The starting design is a 123-residue nanobody that finds no well-defined resting place on its target, a Streptomyces PqqD family chaperone involved in lasso peptide biosynthesis. All structures and binding effects described here come from computation, not from experiment.

Target sequence: MKLSLARDVTLTPVDSGAVLLDGRRGRYYQLNASGSAILHKLLDGDTPAAAAASLSESAPVSEERVHQDVLALVRSLSEADLVEVTQ

Starting nanobody: QVQLVETGGGLVQPGGSLRLSCTASGFTFSNYAMNWVRQAPGKGLEWLSRISWSGGDTKYADSVKGRFTISRDNAKNTLYLQMNSLQPDDTAVYFCARDRDSKRPLGVELDSWGQGTQVTVSS

In silico complex, binder last:
Amino acid sequence: MKLSLARDVTLTPVDSGAVLLDGRRGRYYQLNASGSAILHKLLDGDTPAAAAASLSESAPVSEERVHQDVLALVRSLSEADLVEVTQ
Amino acid sequence: QVQLVETGGGLVQPGGSLRLSCTASGFTFSNYAMNWVRQAPGKGLEWLSRISWSGGDTKYADSVKGRFTISRDNAKNTLYLQMNSLQPDDTAVYFCARDRDSKRPLGVELDSWGQGTQVTVSS
Repeated sequence: MKLSLARDVTLTPVDSGAVLLDGRRGRYYQLNASGSAILHKLLDGDTPAAAAASLSESAPVSEERVHQDVLALVRSLSEADLVEVTQ
Repeated sequence: QVQLVETGGGLVQPGGSLRLSCTASGFTFSNYAMNWVRQAPGKGLEWLSRISWSGGDTKYADSVKGRFTISRDNAKNTLYLQMNSLQPDDTAVYFCARDRDSKRPLGVELDSWGQGTQVTVSS
């Protein structure tokens, strides 16, 4: 699985989080620190499982819970047309 | 007729400063949060900064934090962007944009945009 930003979507770091701007629709979306961290791992090419393993090493949450959060984020961003997923 | 008109762009040397203005008409300016967005040559739109309707809350992209200051004068229906320590990477068309909804749900829409003003940073 390979995840990339959709066409005309840009990501702007803001403190520990990020803003995604959808230039086609003129909408922006805010990510908190955990959402931004997840998205960066996936944009760097990590699978959801690898991202979850990496992020759970320094957090007081289980790898299983982090994996669920990763999958939920991918679903939300895909449903909003903010990312593209390829195999 | 909602209108937003940006002015104050121009050519500036690296390290220089510019102040952009955005004059609003056709709506009650003091009821809306406002944003600055830029587009560098060959790149997508980059969100830069937001200011609340009252001016009490501001937010900045990390790339401009500490160098740029967003402000507003509701009596003059004008939004400002003070840009200091400008570098060639700041070369872009700069747009002001109005939030459709001042609440903070996911997916807030920028529903009105100006035509933009060119800023060029070159030695």

Residues are numbered sequentially along each chain, not by an antibody scheme. Each trial mutates the working design, meaning the best nanobody so far, and is judged against it.

Trial 1 makes L106→W in CDR3, enlarging a leucine that has no reliable partner on the target. The variant ranks about level with the starting design, which stays as the working design. Its placement is still uncertain, so there is no telling what the indole ring would touch.

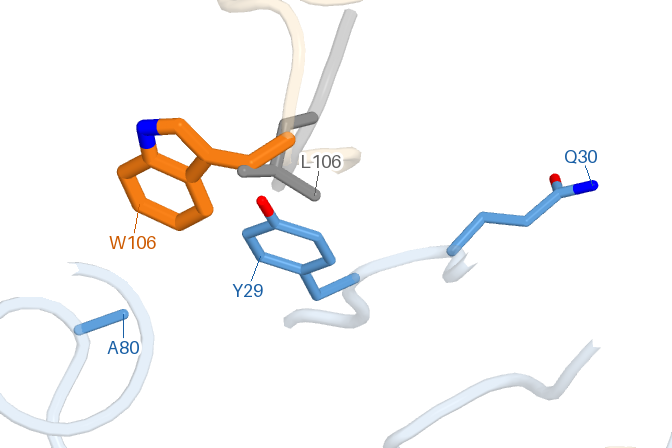
L106→W near target Y29, Q30 and A80, with the old side chain in gray, the new one in orange and target residues in blue. The close-ups each come from a single predicted structure, whose polar contacts are dashed; the text follows the consensus of the predictions, so the two can differ.

Trial 2 tries E109→Y, exchanging a CDR3 acid with no assignable contacts for an aromatic ring. It scores below the working design. The complex remains poorly defined and offers no structural explanation.

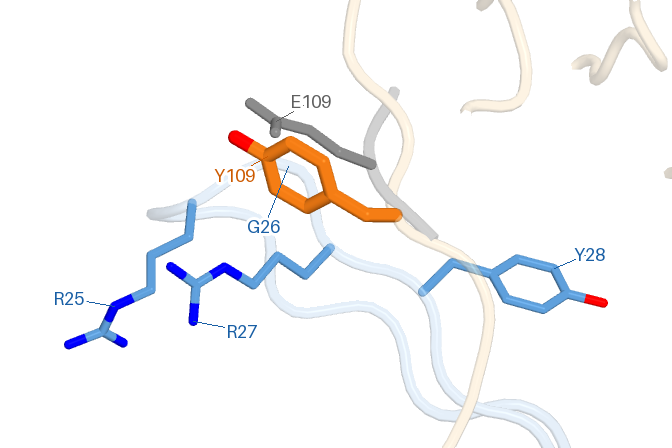
E109→Y beside target R25, G26, R27 and Y28.

In trial 3, G107→D puts a charged side chain on a CDR3 glycine whose partners are likewise unknown. The mutation is predicted to be harmful. No dependable contacts emerge, though the loop may miss the backbone freedom of glycine.

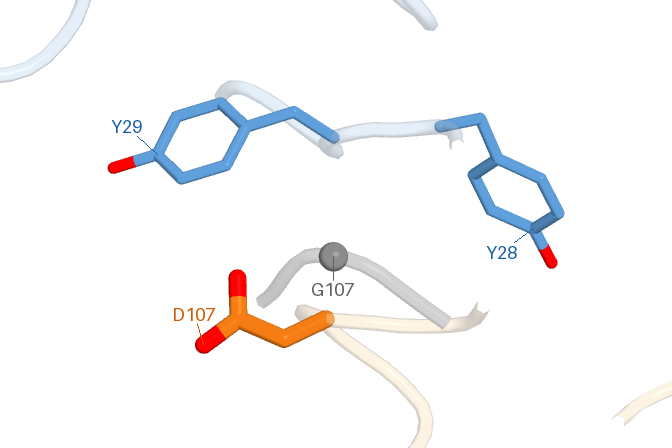
G107→D with target Y28 and Y29.

Trial 4 combines N35→Y in CDR1 with G107→V in CDR3, adding bulk at two positions without established contacts. The pair ranks lower, and the nanobody still does not settle. This fits a preference for glycine at 107, but the tyrosine could equally be responsible.

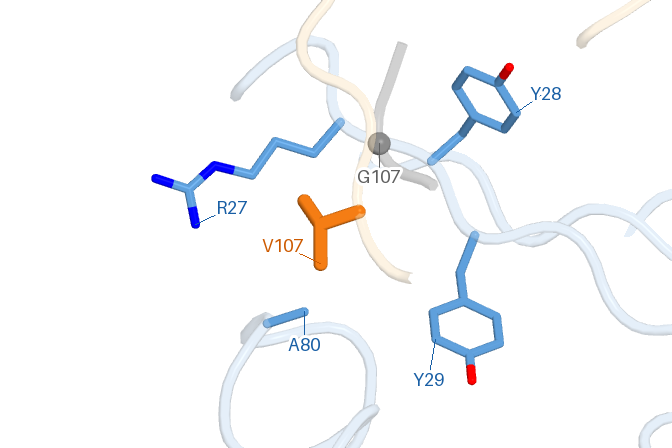
G107→V among target R27, Y28, Y29 and A80.

Trial 5 returns to the CDR3 glutamate with E109→H. This variant falls below the working design, again without a trustworthy placement. Both tyrosine and histidine remove a negative charge and add a ring, and either change might be the cost.

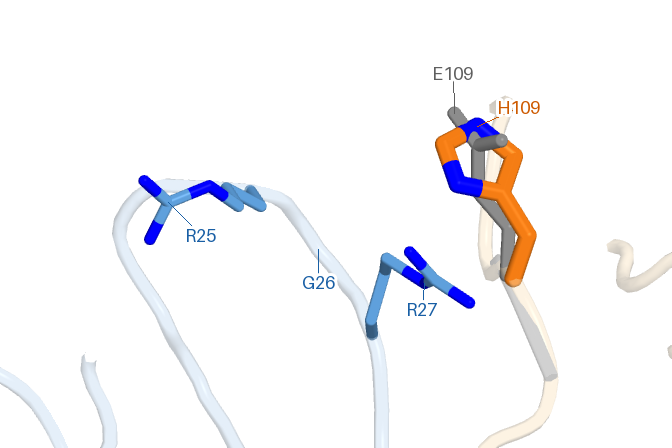
E109→H near target R25, G26 and R27.

Trial 6 pairs R50→I, which removes a charge from CDR2, with L110→Q, which makes a CDR3 position polar. Neither original residue has known partners at this stage. Together the mutations are predicted to be harmful. The binding mode stays unresolved, and their effects cannot be separated.

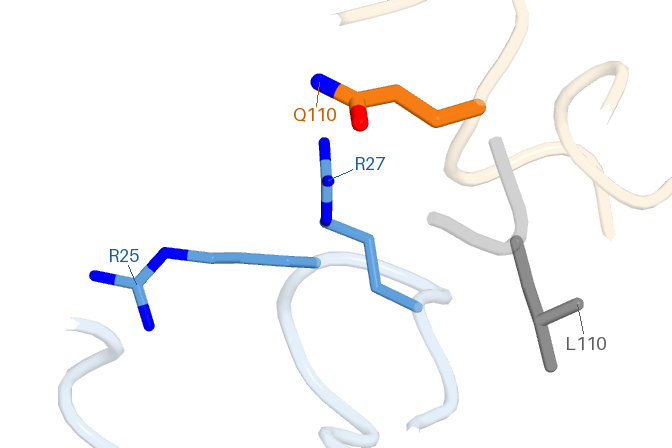
L110→Q near target R25 and R27, with the old binder overlaid on the new pose.

Trial 7 introduces D99→S and P105→E, both at CDR3 positions with no defined contacts. The variant scores far above the starting design and becomes the working design. The nanobody now takes up a definite position, yet neither new residue touches the target consistently. The benefit may be indirect: replacing proline frees the backbone and restores an amide hydrogen, while losing the aspartate could change how the loop folds. Neither mutation can be credited alone.

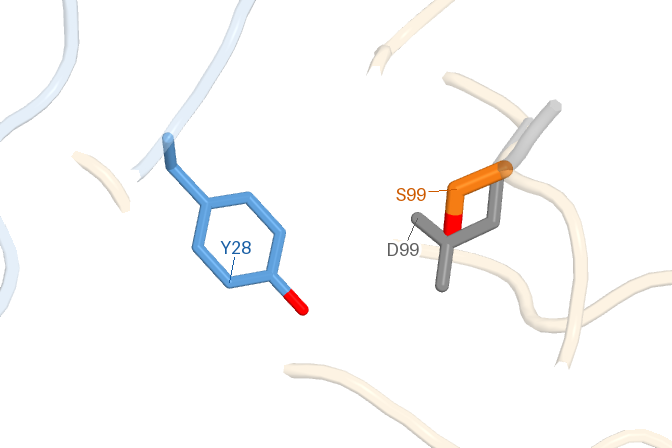
D99→S shown with target Y28.

Trial 8 applies L106→W to this new background, where the leucine only grazes target Y29. It ranks higher and is carried forward. The tryptophan lies against target Y29, L31, S76, L77, A80 and L82, a largely hydrophobic patch where strand meets helix. Binder K59 also gains contact with target V14, and binder R104 no longer sits near the similarly charged target R27. The broad indole probably covers surface that leucine cannot reach. Since the same mutation makes no real difference in trial 1, its value appears to depend on a loop that is already positioned.

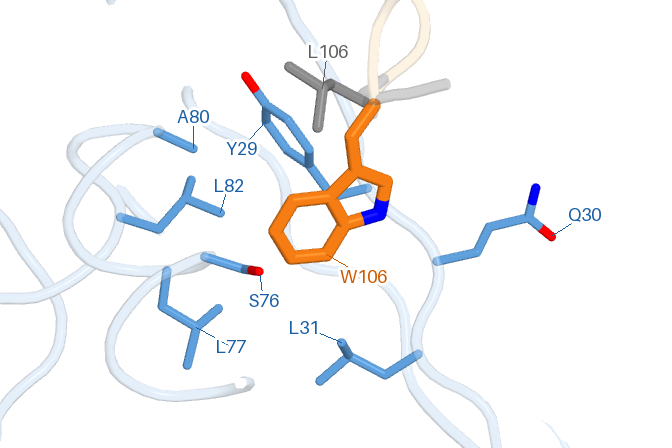
L106→W with target Y29, L31, S76, L77, A80 and L82.

Trial 9 tests W106→F, putting a smaller aromatic ring in place of the indole on that patch. The result is far below the working design. Phenylalanine retains only target Y29, and binder R104 is back near target R27. Aromatic character alone seems insufficient without the reach of tryptophan.

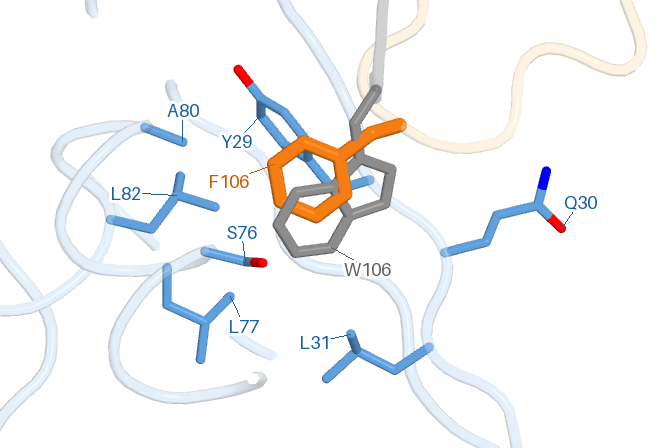
W106→F with target Y29, L31, S76, L77, A80 and L82.

Trial 10 makes R50→L and V108→Y. Both original residues engage target Y28: the arginine through a hydrogen bond, and the CDR3 valine through backbone pairing and close packing. This variant ranks far lower, and the nanobody loses its defined position. The missing hydrogen bond, crowding by the new tyrosine, or both could be the cause.

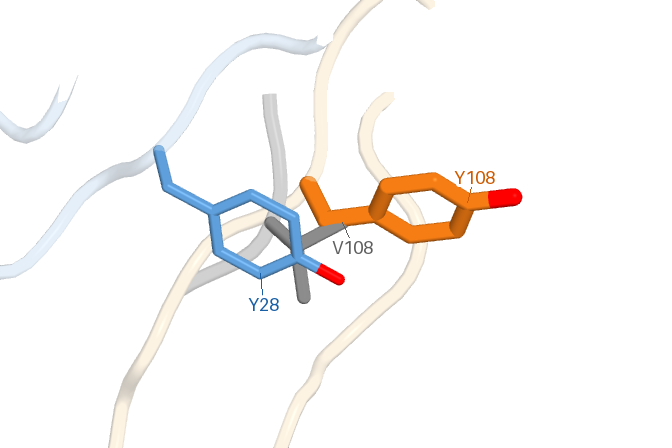
V108→Y next to target Y28.

Trial 11 places an acid in CDR2 with G55→D, at a glycine that makes no lasting contact with the target. The mutation is predicted to be helpful and joins the working design. The aspartate makes no lasting contact either, and binder W106 loses touch with target L77, so the contacts do not explain the gain. An effect on loop shape or overall charge is possible.

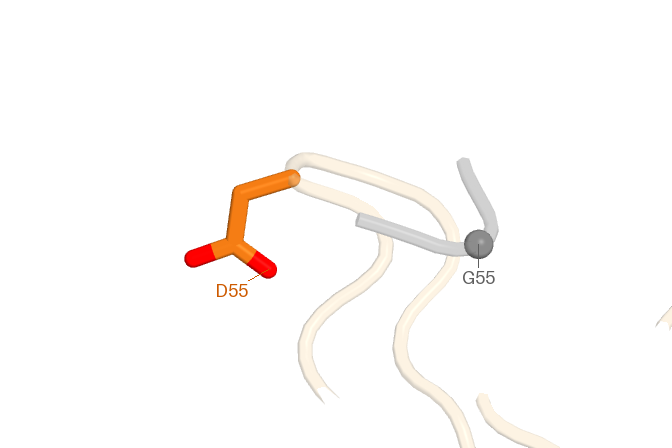
G55→D, with the old binder overlaid on the new pose and no target residue near enough to draw.

In trial 12, W106→M substitutes a flexible hydrophobic chain for the ring that now rests on target Y29, L31 and S76. It scores below the working design. Methionine merely brushes target Y29. Binder W47 picks up target Y28, but binder L45 leaves target G23, and target Q30 loses both its contact with binder K59 and its backbone hydrogen bond to binder E105. The large, rigid indole may therefore steady the surrounding interface as well as cover its own patch.

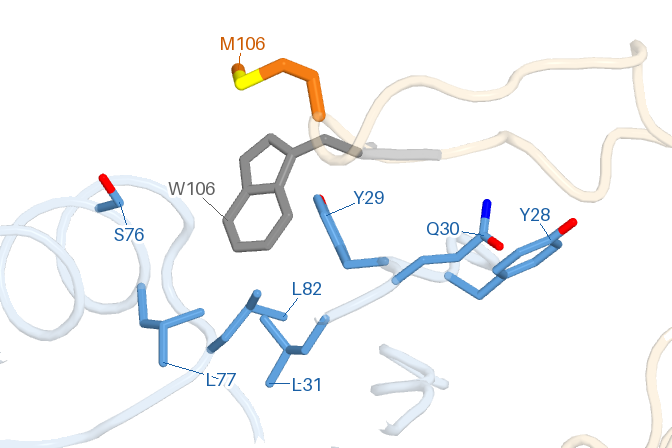
W106→M among target Y28, Y29, Q30, L31 and S76.

Trial 13 is L110→I, an exchange of isomers at a residue that lies against target Y28 and pairs its backbone with target G26. The variant ranks far lower. Isoleucine preserves both interactions, but other parts of CDR3 loosen: binder G107 loses its backbone hydrogen bond to target Y28, binder E105 its packing against target Q30, and binder W106 its contact with target L31. A new contact between binder W47 and target Y28 does not compensate. Branching closer to the backbone plausibly shifts the loop out of alignment.

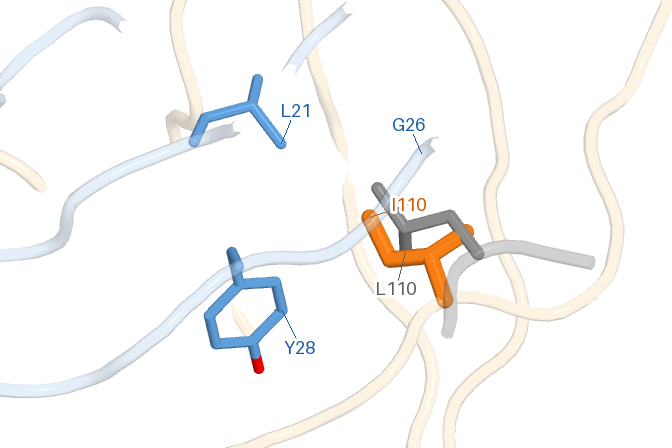
L110→I with target L21, G26 and Y28.

Trial 14 tries E105→F. In the current working design, the glutamate rests against target Y28 and Q30 and shares a backbone hydrogen bond with the latter. The mutation is predicted to be harmful. Phenylalanine holds no consistent contact, although binder W106 regains target L77. A bulky ring here probably fits poorly alongside the target strand.

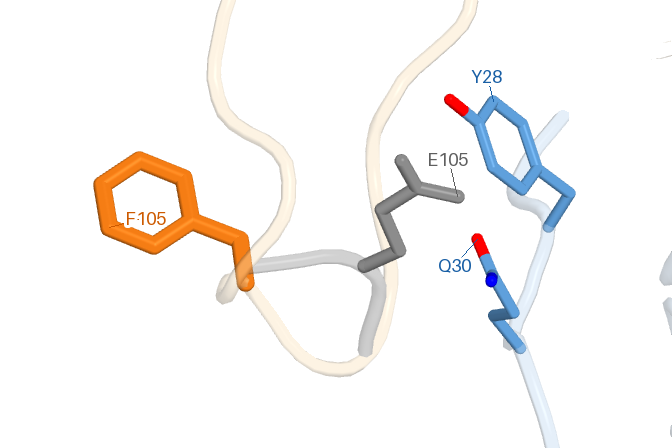
E105→F beside target Y28 and Q30.

Trial 15 makes K59→R in CDR2, where the lysine leans on target V14 and Q30. The change is predicted to be harmless but no improvement, so lysine stays. Arginine trades that packing for a hydrogen bond to target Q30, apparently an even exchange.

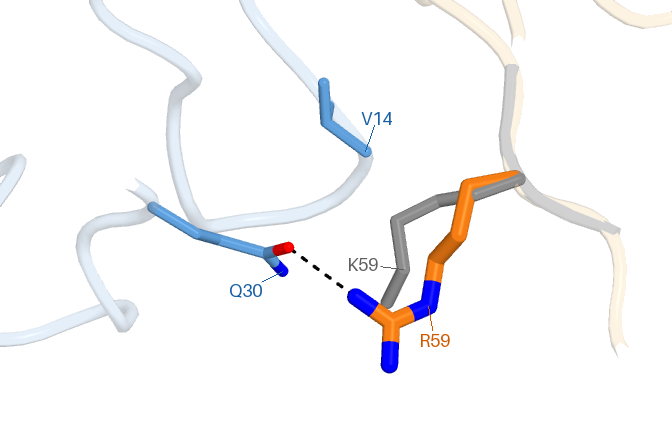
K59→R with target V14 and Q30.

Trial 16 uses V108→M to lengthen the valine that touches target Y28 and pairs with its backbone. It scores far below the working design. Methionine keeps those interactions and also reaches target Q30, while binder E105 stops packing there. Binder W47 loses target L21, and binder W106 exchanges target S76 for L77. The longer chain seems to displace its neighbors, which would also fit the result with tyrosine in trial 10.

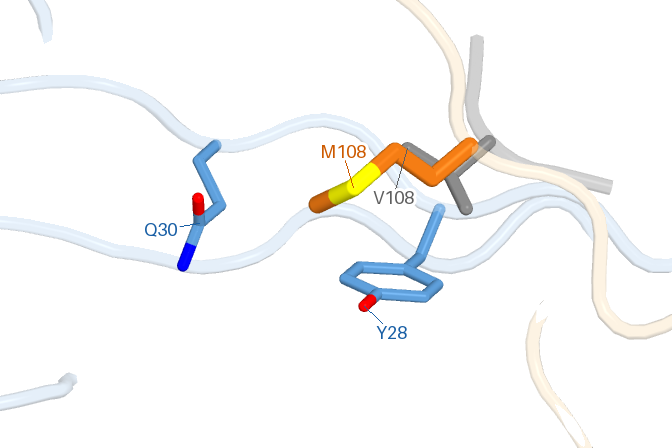
V108→M near target Y28 and Q30.

Trial 17 tests E105→M, replacing the glutamate beside target Y28 and Q30 with an uncharged chain of similar length. The two rank about equally, and glutamate is retained. Methionine keeps the backbone hydrogen bond and packing with target Q30, though it lacks the contact with target Y28, and binder K59 slips off target Q30. Taken with the phenylalanine result, this suggests that flexibility and backbone pairing matter more here than charge.

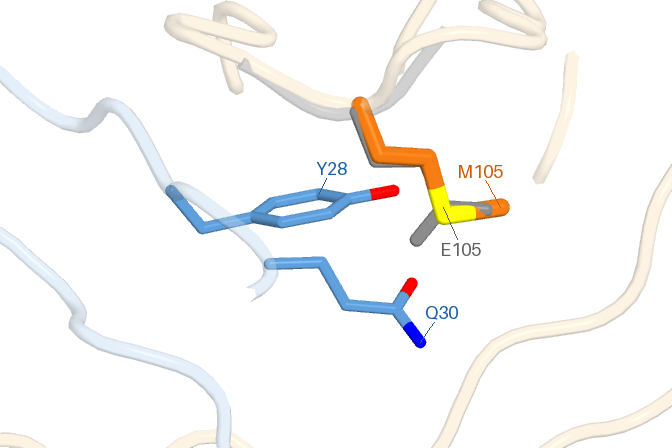
E105→M alongside target Y28 and Q30.

The best design overall is the one from trial 11, which carries G55→D, D99→S, P105→E and L106→W. It ranks far above the start and has a confidently predicted interface.

Final nanobody: QVQLVETGGGLVQPGGSLRLSCTASGFTFSNYAMNWVRQAPGKGLEWLSRISWSDGDTKYADSVKGRFTISRDNAKNTLYLQMNSLQPDDTAVYFCARSRDSKREWGVELDSWGQGTQVTVSS

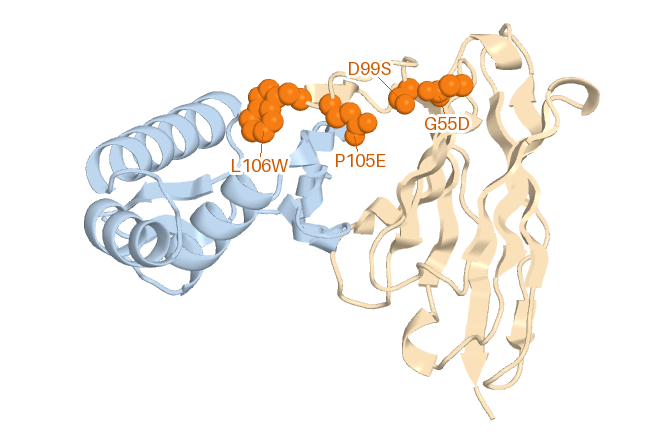
The whole final complex, with the target in pale blue, the binder in pale orange and the side chains that differ from the start as orange spheres.

Against this target, the predictions favor a CDR3 that runs backbone to backbone along target G26 to Q30. Binder E105 pairs with target Q30, binder G107 and V108 with target Y28, and binder L110 with target G26. The preferred side chains are tryptophan at 106 to span target Y29, L31 and S76, compact valine at 108, leucine at 110, and a flexible chain such as glutamate or methionine at 105. Glycine at 107 looks worth keeping, though its replacements are tested only before the nanobody settles. Binder S99 and D55 belong to the favored design despite making no steady contact.

Outside CDR3, lysine or arginine serves at binder position 59. The framework supplies further modelled contacts that no trial probes: binder W47 covers target V14, V19 and L21, binder L45 meets target T10 and G23, binder D62 lies along target P13 to D15, and binder K65 forms a salt bridge with target D15. The predictions disfavor a smaller residue at binder position 106, extra bulk at 108, isoleucine at 110 and phenylalanine at 105, so even conservative changes along this stretch call for caution.